# Mutational analysis of a minibinder against a sigma-70 factor

The target was an actinomycete sigma-70 factor, a member of the protein family that directs RNA polymerase to promoters. Its site was a largely helical surface on which leucines, valines and other nonpolar residues lay among several arginines.

Target sequence: MITAPDAFTAVFDAHYTEIHRYLGRRAGLDVAEDLAAETFLIAFRQRKLFDASVGEIRPWLYGIATNLLRRHRRAELRHYRALARTGPPPDDDGHDQRVVDRLTAGVTIARLAELLSRLSTGERDVVLLVAYAGLSYAEVAHALNVAEGTVASRLSRARTKMREALGVEA

Starting binder sequence: MSRRERRRRLARLAEMADRFLHGSPTGDEIAEFYEAARELDESDDDGSGSLIILAFVIIYIIT

Computed backbone of the complex, before any changes:
């Protein structure tokens, strides 16, 4: 049970790194530590409300983190727009992969970052929770407090938008 | 892992993603891509990890 303070330390130790990584991937490293700290502060304050009989710790934490990202949506979009413009940084003294590899990688990265920035908030949340965090549709529904049908429809719309924009024929 | 090696692996990952979007990757190729992305994700020390999330999105799109 996570209601005892010692038991919650185990939750923090088991999950801090993955939550910090998720927040950094979505909003950038410059805000990741603060958002991760706030996620676990909220989780600690709400630990008595967690009901293990209806959900698991991991989706619950991702739900808290994702809700914080919604309040920082401008920072997230700015982060993806910056990625779309810059791509991977070049190697100062490496010439063997410089033009071709950088242009190819930069175009793909720029297109994907742009696509993520154009998804609705709900679409982006469900795509990244499924694709990156590896949550099932049921886990995402619980994390975001929406129906599973809503998760499925948001994923379907997002997948269609991204496949069309990238030229991937179904 | 050195900074140069990490950049080489990121470049390889991006090259695979581009080929996957323009072709029909096998299940073994998708598994290799996933493992490479996961290794980079878990070893991220320098902030380039924001690009790694895009690799996972690509796997979702093509599968």
């Amino acid at each position: 049970m996570i209601t005892a303070p010692d038991a919650f330390t185990a939750v923090f130790d088991a999950h801090y790194t993955e939550i910090h990584r998720y927040l950094g991937r979505r909003a950038g490293l410059d805000v990741a530590e603060d958002l991760a700290a706030e996620t676990f502060l909220i989780a600690f304050r709400q630990r008595k409300l967690f009901d293990a009989s209806v959900g698991e710790i991991r989706p619950w934490l991702y739900g808290i983190a994702t809700n914080l990202l919604r309040r920082h949506r401008r920072a997230e979009l700015r982060h993806y727009r910056a990625l779309a413009r810059t791509g991977p940084p070049p190697d100062d003294d490496g010439h063997d992969q410089r033009v071709v590899d950088r242009l190819t990688a930069g175009v793909t990265i720029a297109r994907l970052a742009e696509l993520l920035s154009r998804l609705s908030t709900g679409e982006r949340d469900v795509v990244l929770l499924v694709a990156y965090a590896g949550l099932s549709y049921a886990e995402v529904a619980h994390a975001l407090n929406v129906a599973e049908g809503t998760v499925a429809s948001r994923l379907s719309r997002a997948r269609t938008k991204m496949r069309e924009a990238l030229g991937v024929e179904a | 892992m050195s900074r140069r090696e990490r950049r080489r692996r990121l470049a390889r990952l991006a090259e695979m993603a581009d080929r996957f979007l323009h072709g029909s990757p096998t299940g073994d190729e998708i598994a290799e891509f996933y493992e490479a992305a996961r290794e980079l994700d878990e070893s991220d020390d320098d902030g380039s990890g924001s690009l790694i999330i895009l690799a996972f999105v690509i796997i979702y799109i093509i599968t």

The 63-residue binder had three helices, the third making most of the contacts. Each round mutated the working design, meaning the best design up to that point. All structures and effects on binding came from computation rather than experiment.

## Round 1: D44Q/I53D/Y60M

In the predictions, D44Q/I53D/Y60M seemed to diminish affinity sharply, and it was discarded. Binder Ile53 had rested against target Arg25, Leu128 and Tyr132, and binder Tyr60 against target Val130, Ala131, Leu155 and Arg159, while binder Asp44 only grazed the site. The variant could not be placed reliably. Burying a charge at 53 or losing the ring at 60 may have been responsible.

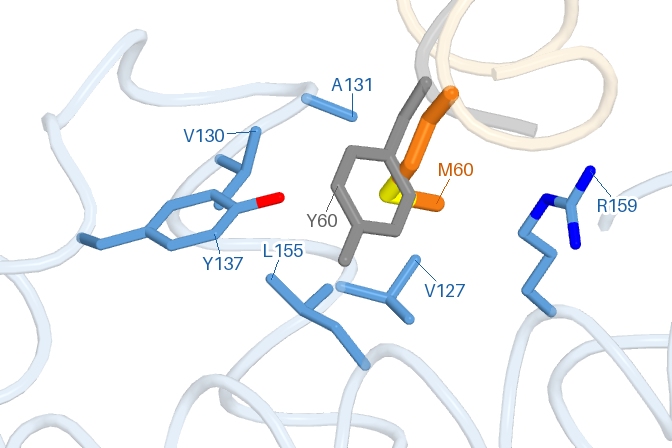
Y60M near target Val130, Ala131, Leu155 and Arg159, with the old side chain gray, the new one orange and target residues blue. The close-ups each come from a single predicted structure, whose polar contacts are dashed; the discussion ignores those that don't recur across predictions.

## Round 2: R12E

R12E left predicted binding about equally strong and was not kept. Neither side chain at this first-helix position held a steady target contact, which probably explains why reversing the charge mattered little.

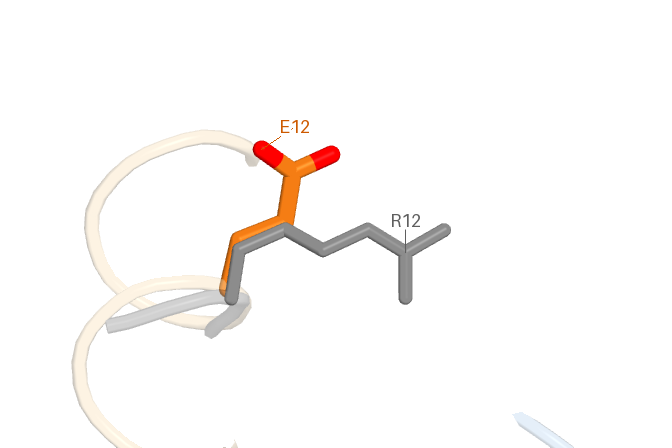
R12E, with no target residue near enough to draw.

## Round 3: Y60W

In modelled binding, the Y60W variant was improved, and it became the working design. Tryptophan preserved the contacts with target Ala131, Leu155 and Arg159, including the backbone hydrogen bond to Arg159, and met Val127 in place of Val130. Its larger ring may have filled this mostly nonpolar pocket more completely.

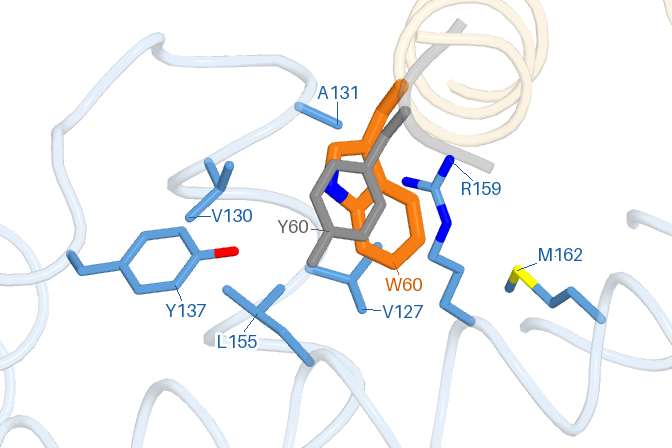
Y60W among target Val127, Val130, Ala131, Leu155 and Arg159.

## Round 4: A11F/D45A/L54K

Against the target, A11F/D45A/L54K was predicted to perform far worse than the working design and was dropped. Binder Leu54 had nestled among target Leu83, Ile109, Leu112, Ala113 and Leu116. Lysine instead hydrogen-bonded to target Thr104 and the Val107 backbone, and the binder shifted. Binder Phe11 gained contacts with target Val99 and Leu103, while position 45 stayed peripheral. A charge in the hydrophobic core was the likeliest cause, though it was not tested alone.

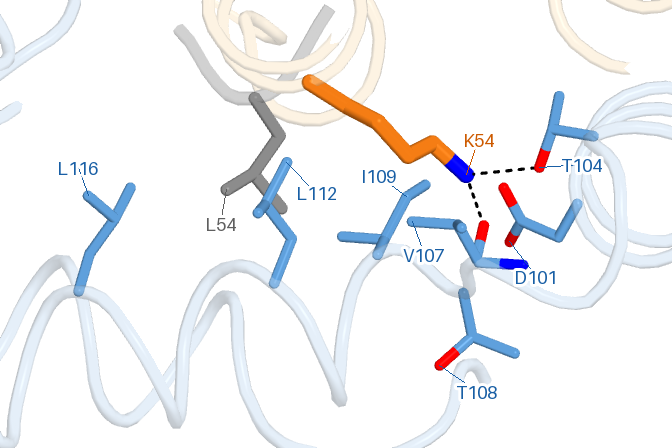
L54K near target Thr104, Val107, Ile109 and Leu112.

## Round 5: D18S/H22D/T63Q

D18S/H22D/T63Q seemed to leave computed affinity intact and was not adopted. Binder Ser18 lacked aspartate's hydrogen bond to target Thr108, binder Asp22 lost a faint contact with target Leu166, and binder Gln63 gained a backbone hydrogen bond to target Arg159. These changes were presumably minor or offsetting.

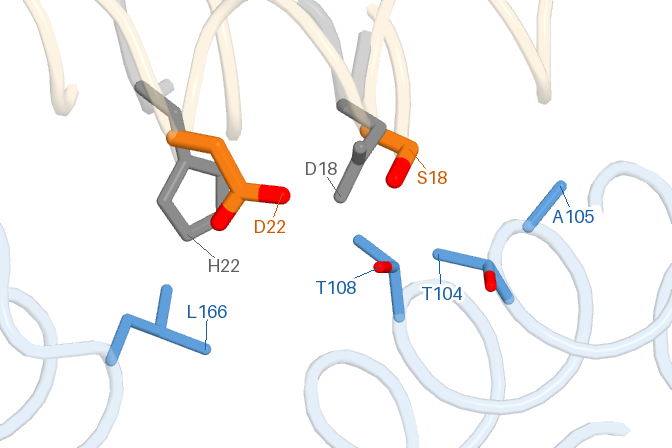
D18S and H22D with target Thr104, Ala105, Thr108 and Leu166.

## Round 6: L21M/L51G/I61T

L21M/L51G/I61T gave an about equally good binder in the model, so the working design stood. Methionine kept leucine's contacts with target Leu166 and Val168, whereas glycine gave up target Ile109. Threonine still lay against target Met162 and retained the backbone hydrogen bond to Arg163, though not to Arg159. These positions appeared to allow some variation.

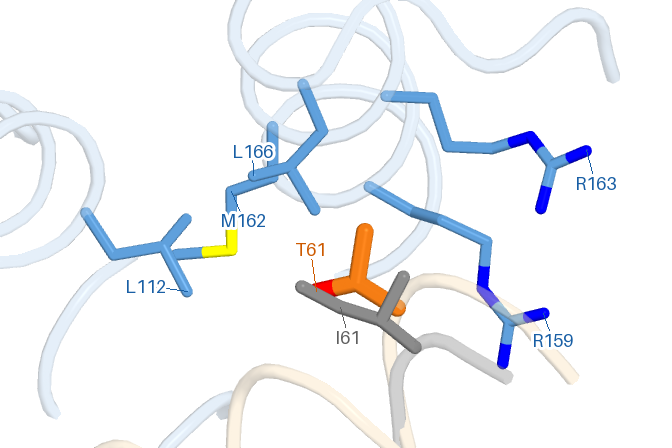
I61T beside target Arg159, Met162, Arg163 and Leu166.

## Round 7: E15V/S50P/I61L

Predicted binding was improved in the E15V/S50P/I61L variant, which was carried forward. Binder Val15 exchanged a salt bridge to target Arg102 for packing against Asp101 and Arg102. Binder Pro50 added target His79 to serine's contacts with Tyr80 and Leu83, and binder Leu61 added packing against target Arg159 while keeping the backbone hydrogen bonds. Proline often suits the first turn of a helix, as here, but no mutation could be credited individually.

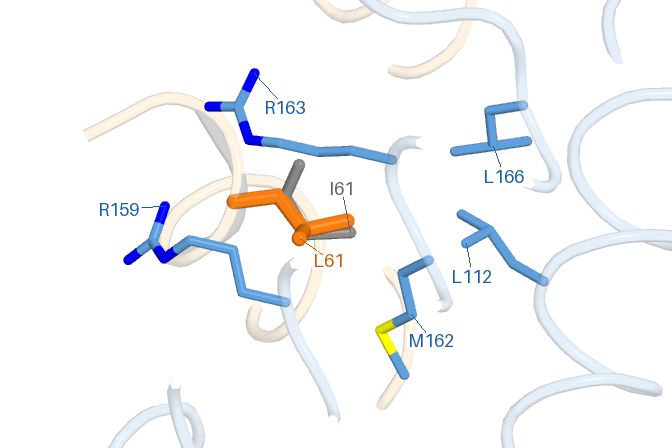
I61L beside target Arg159, Met162 and Arg163.

## Round 8: P50N

P50N was computed to perform worse than the working design and was rejected. Asparagine touched target His79 and Leu83 but no longer Tyr80, and several contacts elsewhere rearranged. Proline's rigid, nonpolar ring probably matched this partly aromatic patch better than a polar amide did.

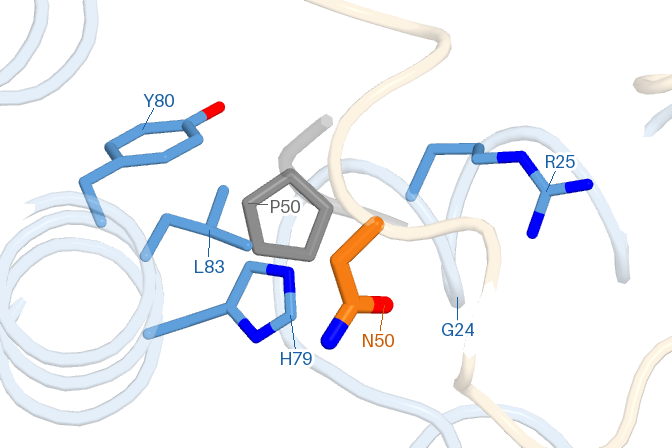
P50N near target His79, Tyr80 and Leu83.

## Round 9: I53W

I53W seemed to diminish predicted affinity greatly, so isoleucine stayed. It had fitted against target Arg25, Arg26 and Leu128. Tryptophan lost Arg26 and reached target Tyr80, Leu116 and Tyr132, while the binder's first helix lost contacts with target Pro88, Pro89 and Asp91. The ring may have been too bulky to let the rest of the binder seat properly.

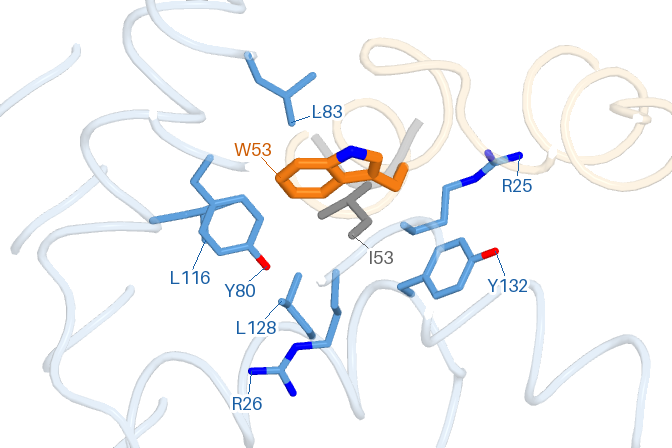
I53W among target Arg25, Tyr80, Leu116, Leu128 and Tyr132.

## Round 10: A11N

A11N left the binder about as strong in the model and was set aside. Alanine had touched target Asp91, whereas asparagine found no steady partner, suggesting that this loop contact contributed little.

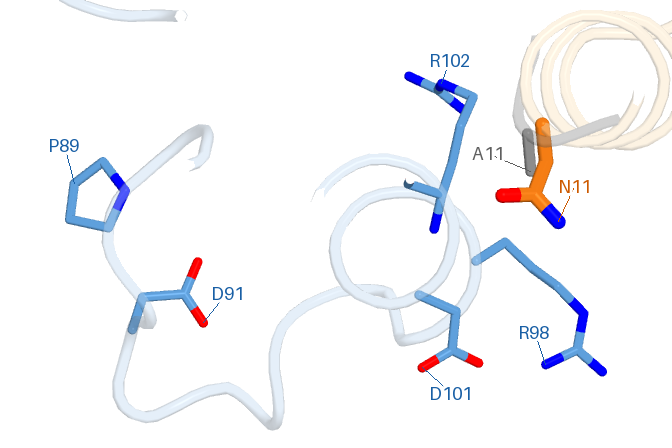
A11N near target Pro89, Asp91 and Arg102.

## Round 11: V15E

In predicted binding, the V15E variant was essentially unchanged, and valine was retained. The restored glutamate lost valine's packing against target Asp101 and Arg102 without recovering its salt bridge. This reversion suggested that the gain in round 7 owed more to S50P, I61L or both.

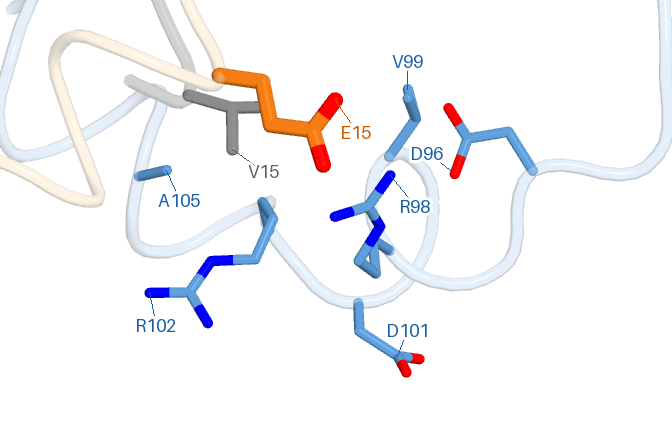
V15E near target Asp101 and Arg102.

## Round 12: R8H/L51I/L61E

R8H/L51I/L61E performed far worse than the working design in the predictions and was discarded. Binder His8 lost arginine's salt bridge to target Asp93, and binder Ile51 kept target Ile109 but lost Pro88. Binder Glu61 formed salt bridges with target Arg159 and Arg163, yet neighbouring binder Trp60 lost its backbone hydrogen bond. The new ion pairs may not have repaid the cost of stripping water from a carboxylate beside target Met162, although the other mutations could also have contributed.

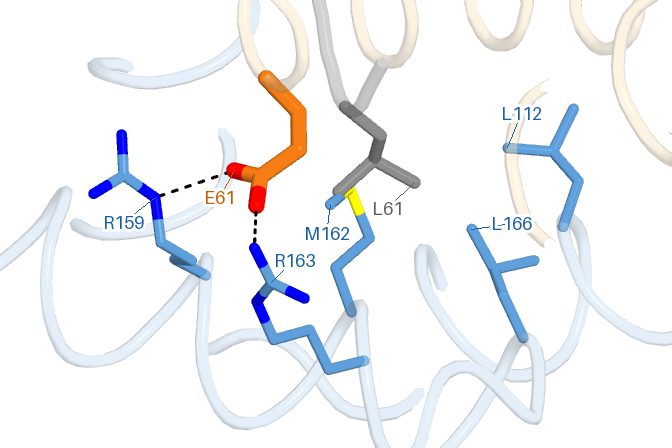
L61E beside target Arg159, Met162 and Arg163.

## Round 13: A36P/P50V/F56Y

A36P/P50V/F56Y appeared to reduce modelled affinity severely and was dropped. Binder Val50 still met target His79, Tyr80 and Leu83, binder Tyr56 still met target Tyr132, and position 36 made no steady contact either way. These contacts did not explain the loss. Proline within the second helix may have disrupted the binder's fold.

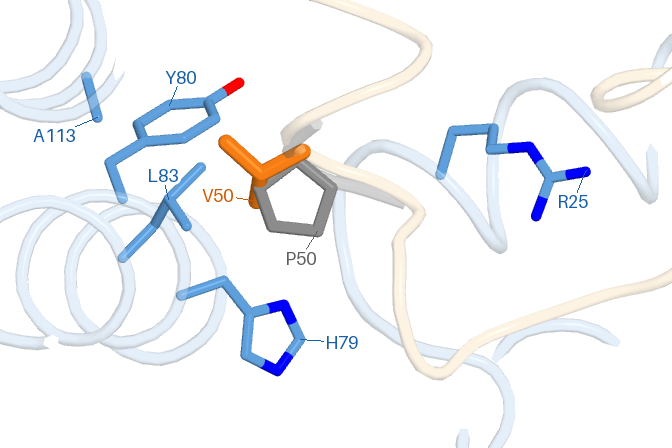
P50V near target His79, Tyr80 and Leu83.

## Round 14: A11S/D46F/A55L

A11S/D46F/A55L produced a stronger predicted binder, which became the working design. In the binder's loop, Asp46 had only brushed target Leu29, whereas phenylalanine settled against both His20 and Leu29. Binder Ser11 loosened the contact with target Asp91, and binder Leu55 had no steady target partner. Elsewhere, binder Arg38, Glu42 and Asp45 gained contacts with target Tyr132, Arg21 and Arg25, respectively. The new aromatic packing was a plausible cause, but it was not isolated.

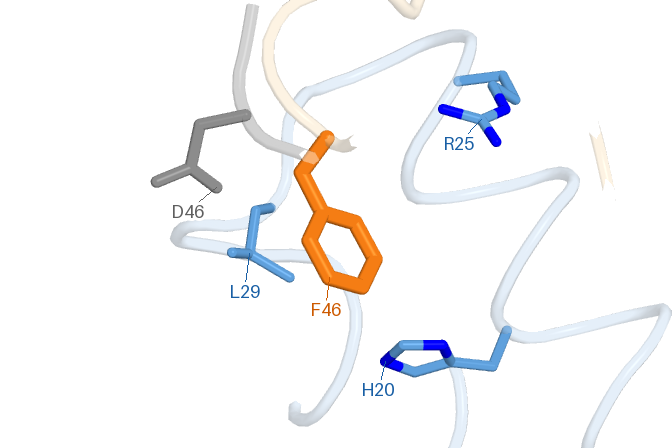
D46F with target His20, Arg25 and Leu29.

## Round 15: D18T/D28E/D44A

D18T/D28E/D44A was predicted to perform on par with the working design and was not kept. Binder Thr18 lay against target Thr104, Ala105 and Thr108 without aspartate's hydrogen bond, again suggesting that bond was dispensable. Binder Ala44 gained a backbone hydrogen bond to target Arg25 as binder Asp45 lost its own, and position 28 remained outside the interface.

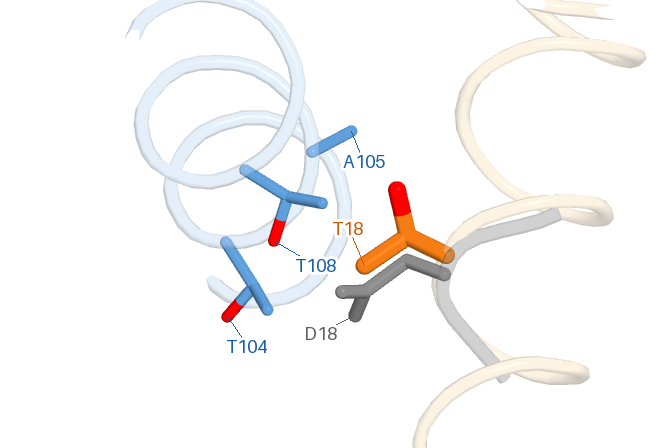
D18T beside target Thr104, Ala105 and Thr108.

## Round 16: D18E/I53R/L54F

D18E/I53R/L54F seemed to diminish computed affinity drastically and was rejected. No dependable bound arrangement emerged. Binder Asp18 had hydrogen-bonded to target Thr108, binder Ile53 had adjoined target Arg25 and Arg26, and binder Leu54 had occupied the patch around target Ile109 and Leu112. Repulsion between arginines or crowding by phenylalanine could have been responsible.

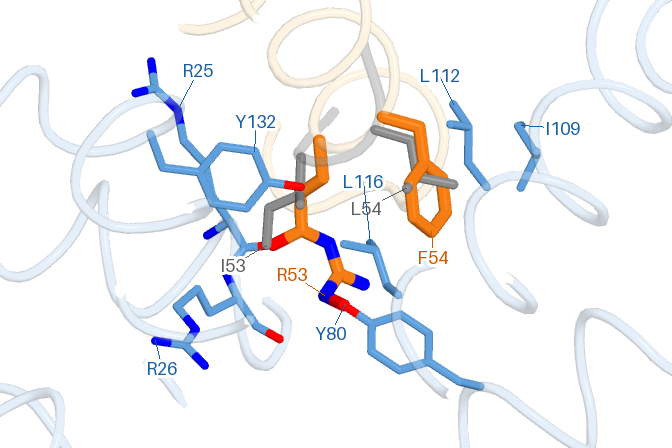
I53R and L54F among target Arg25, Arg26, Ile109 and Leu112.

## The final design

The best design came from round 14. It carried A11S/E15V/D46F/S50P/A55L/Y60W/I61L and was predicted to bind far better than the start, with a confidently modelled interface.

Final sequence: MSRRERRRRLSRLAVMADRFLHGSPTGDEIAEFYEAARELDESDDFGSGPLIILLFVIIWLIT

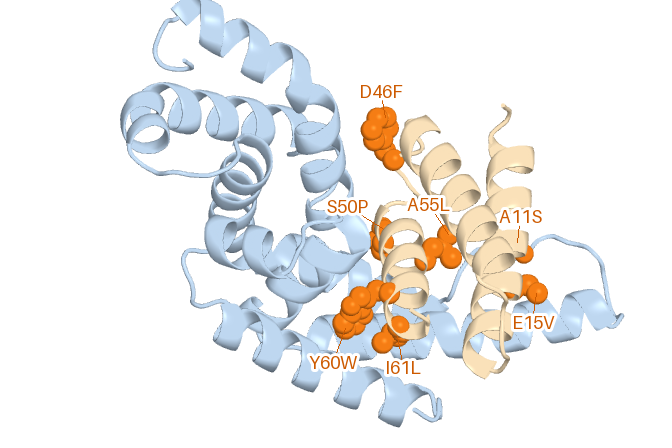
The final complex, with the target pale blue, the binder pale orange and side chains that differ from the start as orange spheres.

## What this target wants from a binder

The predictions favored a hydrophobic third helix with medium-sized aliphatic side chains at its centre: binder Ile53 against target Arg25, Arg26 and Leu128, and binder Leu54, Val57 and Ile58 around target Leu112. They preferred tryptophan to tyrosine at binder position 60, and proline to asparagine at 50. Binder Leu61 beside target Met162, and binder Phe46 against target His20 and Leu29, belonged to favorable combinations. Binder Asp41 supplied polar contacts to target Arg25 and Tyr132, and binder Phe56 also leaned on that tyrosine. Binder positions 11, 12, 15 and 18 were more permissive.

The predictions disfavored tryptophan at 53, along with every combination that put a charge at 53, 54 or 61 or a proline inside the second helix. Although arginines bordered this site, the favored designs met its centre with nonpolar side chains of fitting size.